The target is a response regulatory domain-containing protein from the Parcubacteria group.

Target sequence: MAEEIKKKIVIVEDDPFLNRVLLSKLKKFDFDIIQIKDGNKVMDIISKEMPDLILLDLMLPQKSGFEILADLKKDVKLKDIPVLILTNLGQDEEKKRGLSLGALEYLVKTDIKLEEIVEKINNYLKI

Starting nanobody, numbered sequentially: EVQLVESGGGLVQAGGFLRLSCELRGSTFGYNSSAWFRQAPGKEREFVAGMALDTAYSEFVKGRFTISRDNAKSTVYLQMSSLKPEDTAIYFCARRVLIKSGGTYYKPLYWGRGTQVTVSS

Co-folded model of the target and the binder:
């Protein structure tokens, strides 16, 4: 029996309510999902897991998502991993900063539906 | 100050219906996520239903309970149907609310005091 290679998604998000919703919805697409709540653990886990895509919240305890994004894009092994920002921070200045640091998309939680997030993930992963 | 006020609990017979309400009072500044938890005597508090970009339910209540929102009233609901004695618990509302203070954003988590649901056989 042939087994398709599962796409691996890392979700960096400390809101347990949103994490449960994201896991429930994304589970239907047979993704290998890793959730990280602690911004200080992101670089180590990403380096080990080498995911196909990262969903990144900017508002995390202790270490901002902007700092994490910058660190990812400085790293020669990790910089090509697509990063989609999913965050509450919706002002133009924050959006420009995220995109200039190398995020592929900047998704504001109040402006987007979960179905649209799934569509973007599928498009970037060519599924 | 931000406060969560639950209501709608009570005594109901098995097979019955209840609607729990969780009203957010005080200033808020945007998007929030909400959930209902329950705690039966001698047990740990457990997730029942959540609402953020979409909804999620525990397997114990899937198909019987519905979480919903009325933004005009700043209220989140838990519609409970086909109630069973094992649903007996104190039900707690939890909401994570985006607040801006002094130019800084943060996402505090608030808990209600809980409302008792008792389902008799």
């Amino acid at each position: 029996m042939a087994e398709e290679i599962k796409k691996k998604i890392v979700i960096v998000e400390d809101d347990p309510f949103l994490n449960r919703v994201l896991l429930s919805k994304l589970k239907k697409f047979d993704f290998d999902i890793i959730q990280i709540k602690d911004g200080n653990k992101v670089m180590d886990i990403i380096s080990k897991e080498m995911p196909d895509l990262i969903l990144l919240d900017l508002m995390l305890p202790q270490k901002s998502g902007f700092e994490i994004l910058a660190d990812l894009k400085k790293d020669v092994k990790l910089k090509d991993i697509p990063v989609l920002i999913l965050t509450n921070l919706g002002q133009d200045e924050e959006k420009k900063r995220g995109l200039s640091l190398g995020a592929l998309e900047y998704l504001v939680k109040t402006d987007i539906k979960l179905e649209e997030i799934v569509e973007k993930i599928n498009n970037y992963l060519k599924i | 100050e931000v406060q969560l006020v639950e209501s709608g609990g009570g005594l109901v017979q098995a097979g019955g219906f209840l609607r729990l309400s969780c009203e957010l009072r005080g200033s808020t500044f945007g998007y929030n996520s909400s959930a209902w938890f329950r705690q039966a005597p001698g047990k740990e508090r457990e997730f029942v239903a959540g609402m953020a970009l979409d909804t999620a339910y525990s397997e114990f209540v899937k198909g019987r309970f519905t979480i919903s929102r009325d933004n005009a009233k700043s209220t989140v609901y838990l519609q409970m149907s086909s109630l069973k004695p094992e649903d007996t618990a104190i039900y707690f509302c939890a909401r994570r609310v985006l607040i801006k203070s002094g130019g800084t954003y943060y996402k505090p988590l608030y808990w209600g005091r809980g409302t008792q649901v008792t389902v008799s056989s």

All structures and binding changes here come from computation, not from lab measurements.

## Tyr31 to Phe

Relative to the starting design, changing the binder's Tyr31 to Phe in CDR1 is predicted to favor complex formation. The tyrosine rests against the target's Lys109 and Thr110. Phenylalanine keeps the Lys109 contact, leaves Thr110 and makes a backbone hydrogen bond to the target's Asn88. Dropping the hydroxyl may let the loop settle differently. The edit is kept.

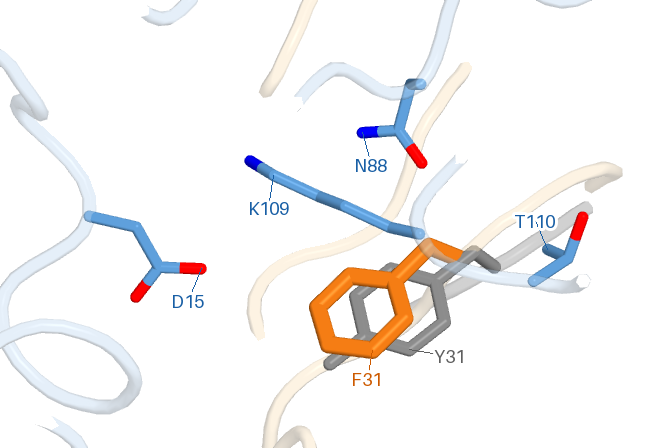
Tyr31 to Phe, with the old side chain in gray, the new one in orange, and target residues including Asn88, Lys109 and Thr110 in blue. In every panel, a dashed line is a polar contact in that particular model; only those that persist from model to model count as bonds in the text.

## Phe31 to Tyr and Lys100 to Arg

This variant adds Phe31 to Tyr and Lys100 to Arg to the best design so far, and is the weaker predicted binder. Tyr31 returns to the target's Thr110 and loses the bond to Asn88, while CDR3 position 100 makes no lasting contact as either residue. That fits the previous result, though the paired edits cannot be separated. Neither stays.

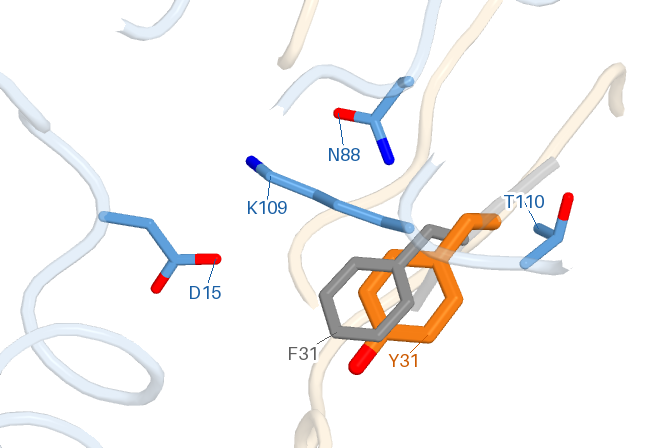
Phe31 to Tyr beside the target's Asn88, Lys109 and Thr110.

## Asp54 to Trp

The Asp54 to Trp variant, in CDR2, is expected to bind far more weakly. Aspartate touches the target's Leu114 and forms a salt bridge with its Lys25. With tryptophan, the binder cannot be placed reliably, perhaps because the large ring has no room. Asp54 stays.

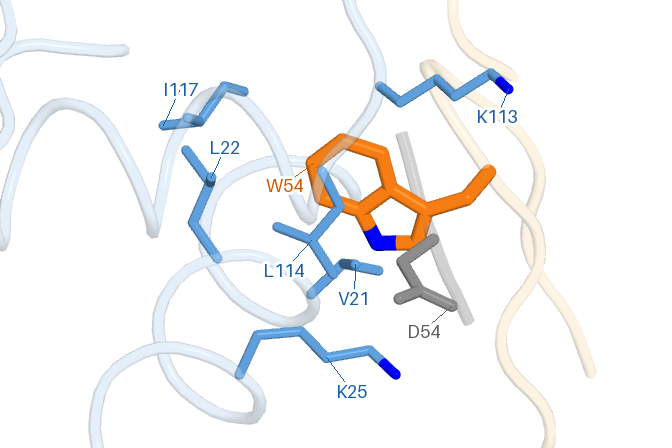
Asp54 to Trp near the target's Val21, Lys25 and Leu114.

## Ala52 to Val

Ala52 to Val, also in CDR2, is modelled as much looser than the best design so far and is dropped. Alanine's methyl group sits against the target's Leu18, and valine gives no dependable complex. The fit may be too close for a branched side chain.

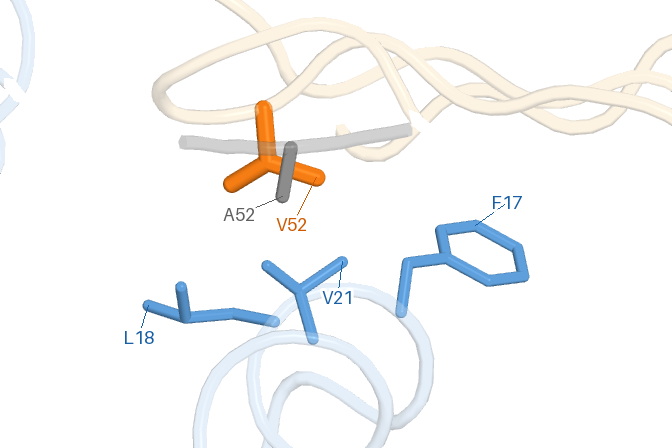
Ala52 to Val beside the target's Phe17, Leu18 and Val21.

## Lys107 to Arg

For Lys107 to Arg in CDR3, the prediction is little or no change in affinity. Both residues form salt bridges with the target's Glu13, Asp14 and Asp57 and hydrogen bond to its Met59 backbone, despite lying near its positive Lys109. This acidic cluster seems to accept either positive side chain. Lysine remains.

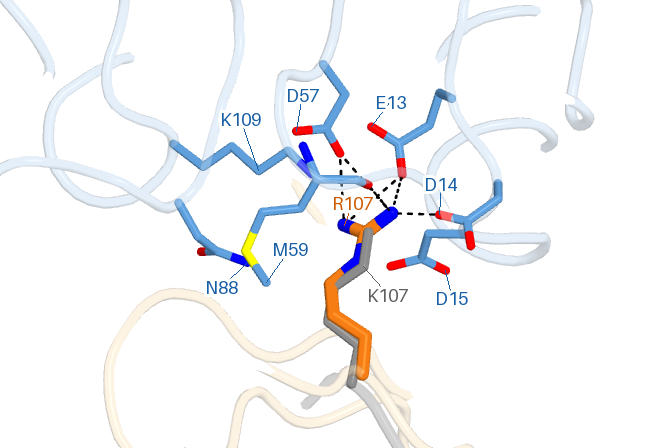
Lys107 to Arg among the target's Glu13, Asp14, Asp57 and Met59.

## Leu53 to Asp

Against the best design so far, Leu53 to Asp in CDR2 is predicted to strongly disfavor complex formation. Leucine nestles against the target's Leu18, Leu86 and Lys109, whereas aspartate yields no convincing binding arrangement. Burying a charge in this largely hydrophobic patch is probably costly, even with a lysine nearby. The edit is discarded.

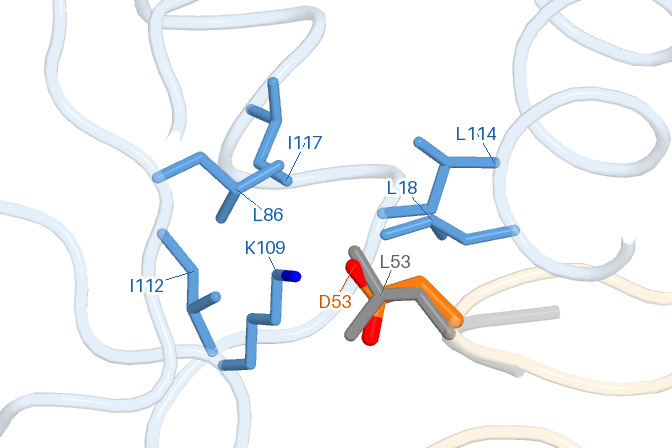
Leu53 to Asp, laid onto the earlier design's pose, near the target's Leu18, Leu86 and Lys109.

## Ala52 to Leu and Arg96 to Gln

Combining Ala52 to Leu with Arg96 to Gln in CDR3 gives a far weaker predicted binder, so neither is kept. Before the edits, Ala52 touches the target's Leu18, and Arg96 contacts its Asp15 and forms a salt bridge with its Asp14. The new structure is too uncertain to read. Crowding at position 52 would fit the valine result, but glutamine may contribute too.

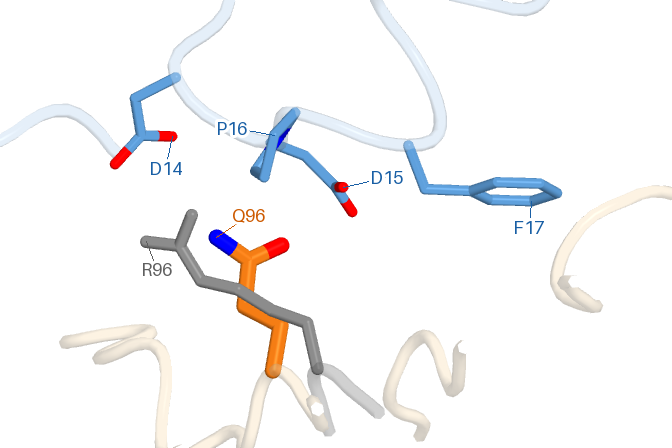
Arg96 to Gln beside the target's Asp14, Asp15, Pro16 and Phe17.

## Asp54 to Gly

The Asp54 to Gly variant is computed to bind more strongly and becomes the best design so far. It gives up the salt bridge to the target's Lys25 and only grazes Val21 and Leu114, so contacts do not explain the gain. Taken with the tryptophan result, it suggests that small size or backbone freedom matters more here than charge pairing.

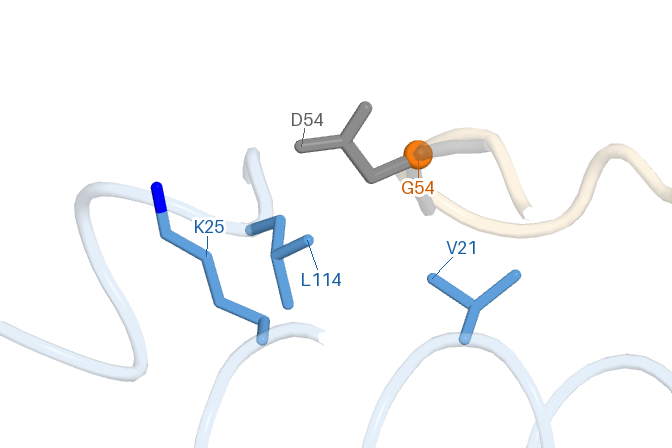
Asp54 to Gly near the target's Val21, Lys25 and Leu114.

## Ala94 to Val

Ala94 to Val in CDR3 is about level with the best design so far in predicted binding. Both side chains touch the target's Phe17, which the binder's Arg96 now reaches too. The extra bulk seems tolerated without benefit, and alanine stays.

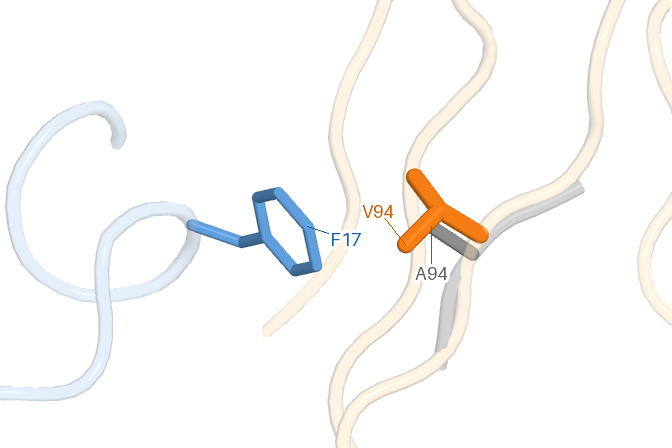
Ala94 to Val beside the target's Phe17.

## Ser33 to His and Leu53 to Tyr

For Ser33 to His in CDR1 together with Leu53 to Tyr, the prediction is a large affinity loss. Ser33 hydrogen bonds to the target's Asp15 and touches Phe17, while Leu53 meets its Leu18 and Leu86. The variant has no trustworthy docked position. Either larger ring could crowd the interface, and both are dropped.

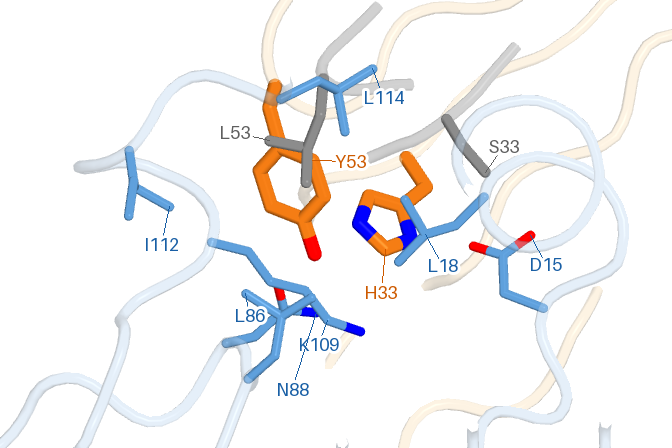
Ser33 to His and Leu53 to Tyr near the target's Asp15, Leu18 and Leu86.

## Ser34 to Ala

Relative to the best design so far, Ser34 to Ala in CDR1 is predicted to sharply disfavor complex formation. Either residue only brushes the target's Phe17, but contacts shift elsewhere. The binder's Phe31 loses its hold on the target's Asn88 and Lys109, and Arg96 packs less against Asp14, although the binder's Asn32 gains a hydrogen bond to Asn88. The serine hydroxyl may support the loop's shape, and Ser34 stays.

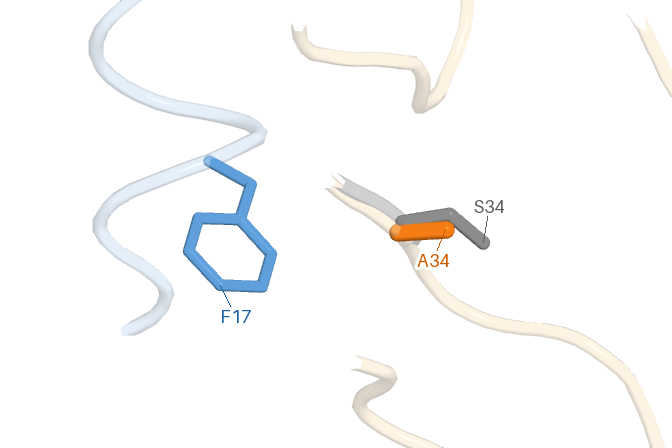
Ser34 to Ala near the target's Phe17.

## Phe29 to Tyr and Arg96 to Ala

With Phe29 to Tyr in CDR1 and Arg96 to Ala, the variant is a much weaker binder in the prediction. Phe29 has no consistent target contact beforehand, while Arg96 engages the target's Asp14 and Asp15. Alanine may leave a gap there, but with paired edits and no reliable structure, the cause is uncertain. Neither is retained.

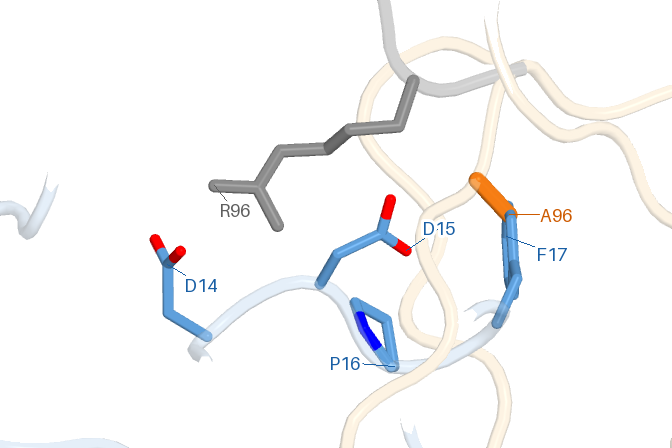
Arg96 to Ala, laid onto the earlier design's pose, beside target residues Asp14 through Phe17.

## Ala56 to Val and Leu98 to Thr

The variant with Ala56 to Val in CDR2 and Leu98 to Thr in CDR3 is expected to bind more strongly. Valine keeps alanine's contacts with the target's Arg20 and Val21 and extends to Ser24. Threonine stays against the target's Met59 and replaces leucine's packing against Asn88 with a hydrogen bond, a natural match for an amide. The binder's Phe29 also reaches Asn88, and its Arg96 reaches Phe17. Either edit could drive the gain, and both carry forward.

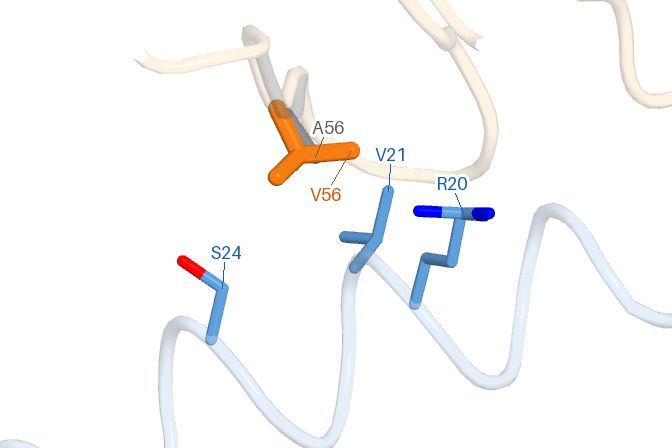
Ala56 to Val beside the target's Arg20, Val21 and Ser24.

## Ser33 to His and Arg96 to Leu

Ser33 to His with Arg96 to Leu is modelled as far looser than the best design so far. Histidine keeps the hydrogen bond to the target's Asp15 and reaches Leu18. Leucine lies along the target's Asp15, Pro16 and Phe17 but loses arginine's bonds to Asp14. The binder's Phe29, Phe31 and Thr98 all lose interactions with Asn88, suggesting that the pair disturbs the wider fit. Both edits are discarded.

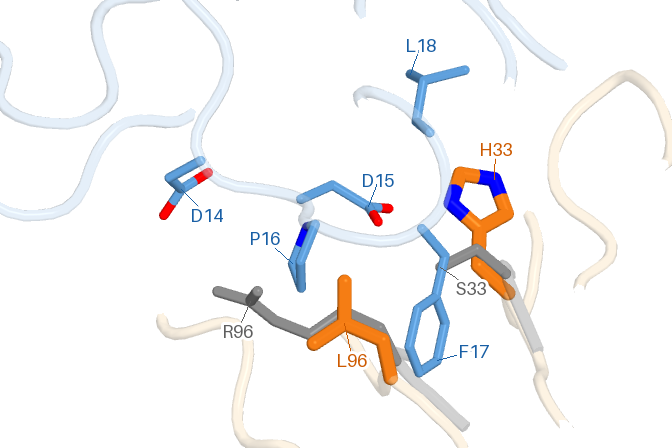
Ser33 to His and Arg96 to Leu beside target residues Asp14 through Leu18.

## Val56 to Tyr

For Val56 to Tyr, the prediction is a steep drop in affinity. Tyrosine keeps the contact with the target's Val21 but loses Arg20 and Ser24, and the binder's Phe29 leaves Asn88. The ring may be too large to sit snugly against this helix. Valine stays.

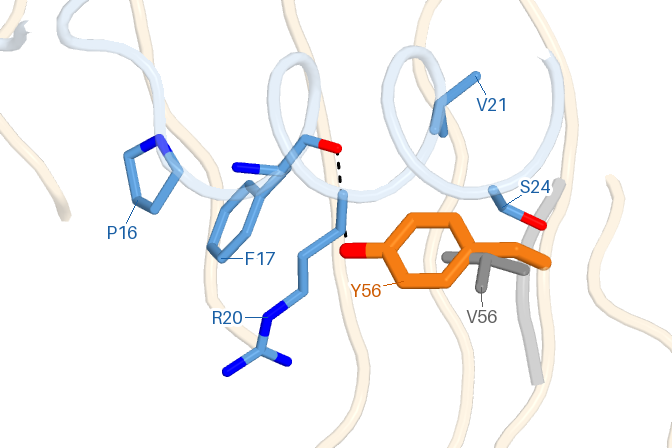
Val56 to Tyr near the target's Arg20, Val21 and Ser24.

## Val56 to Trp

Compared with the best design so far, Val56 to Trp is predicted to heavily disfavor complex formation. Tryptophan trades the target's Ser24 for Phe17. Some contacts appear elsewhere, but the binder's Phe29, Phe47 and Ala94 come away from Asn88, Arg20 and Phe17, respectively. Bulk here seems to shift the binder, and the edit is dropped.

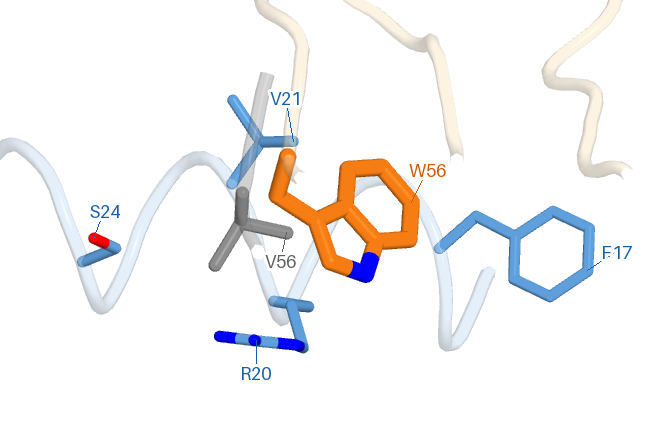
Val56 to Trp near the target's Phe17, Arg20, Val21 and Ser24.

## Arg96 to Phe

Built from the best design so far, the Arg96 to Phe variant is the stronger predicted binder and is kept. Arginine's salt bridge and hydrogen bond to the target's Asp14 disappear, but the ring lies across Asp14, Asp15, Pro16 and Phe17. The binder's Leu53 also gains contact with the target's Leu114. Broad aromatic packing, particularly against proline and phenylalanine, may outweigh the lost polar bonds.

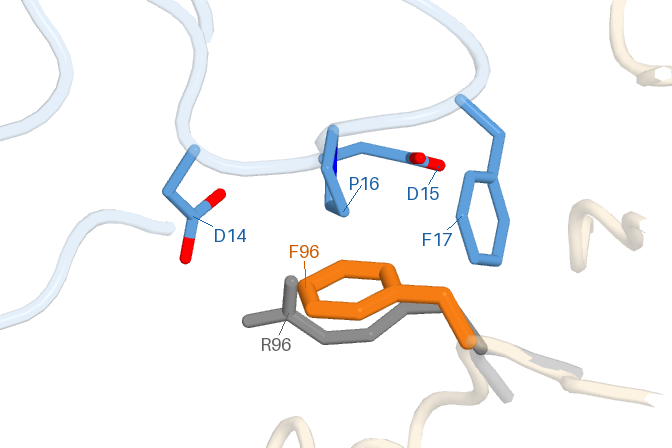
Arg96 to Phe beside the target's Asp14, Asp15, Pro16 and Phe17.

## Ser58 to Ala

The Ser58 to Ala variant, in CDR2, is expected to bind about as well as the best design so far. Neither residue makes a persistent target contact, which likely explains the indifference. Serine remains.

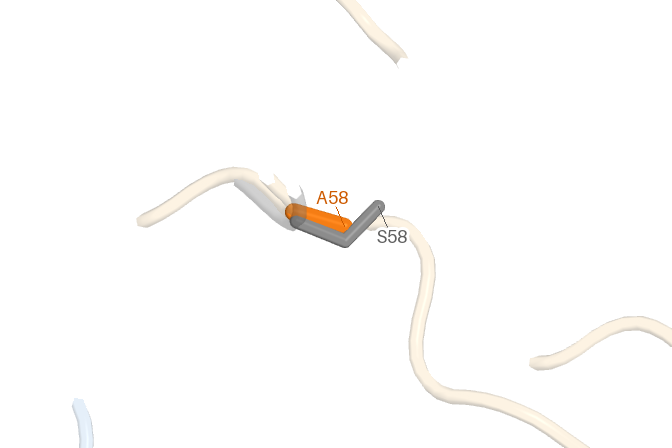
Ser58 to Ala, with no target residue close enough to draw.

## What this target wants

The best design overall carries Tyr31 to Phe, Asp54 to Gly, Ala56 to Val, Arg96 to Phe and Leu98 to Thr. Its interface is confidently modelled, and its predicted binding is far better than the starting design's.

Final sequence: EVQLVESGGGLVQAGGFLRLSCELRGSTFGFNSSAWFRQAPGKEREFVAGMALGTVYSEFVKGRFTISRDNAKSTVYLQMSSLKPEDTAIYFCARFVTIKSGGTYYKPLYWGRGTQVTVSS

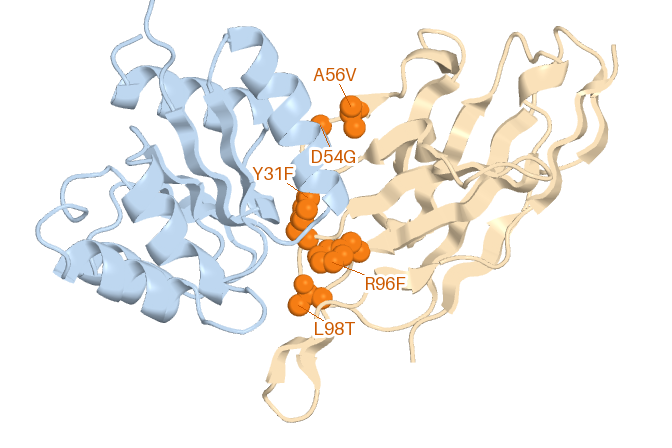
The final complex, with the target in pale blue, the binder in pale orange and side chains that differ from the start as orange spheres.

The predictions favor a close hydrophobic fit around the target's Phe17 and Leu18. The binder's Ala35, Phe37, Ala94, Phe96 and Leu109 surround Phe17, with phenylalanine preferred over arginine at 96. A small Ala52 and a hydrophobic Leu53 cover Leu18. Farther along that helix, the binder's Phe47 and modestly sized Val56 meet Arg20, and glycine is preferred at nearby position 54.

Polar contacts complete the favored interface. A positive side chain at binder position 107 faces the target's Asp14 and Asp57, and the binder's Ser33 bonds to Asp15. The binder's Thr98 and Phe31 backbone hold the target's Asn88, while its Tyr105 covers Met59 and Leu89.

The predictions argue against extra bulk at binder position 52, a negative charge at 53, large rings at 54 or 56, and removing the hydroxyl of Ser34, even though that residue scarcely meets the target.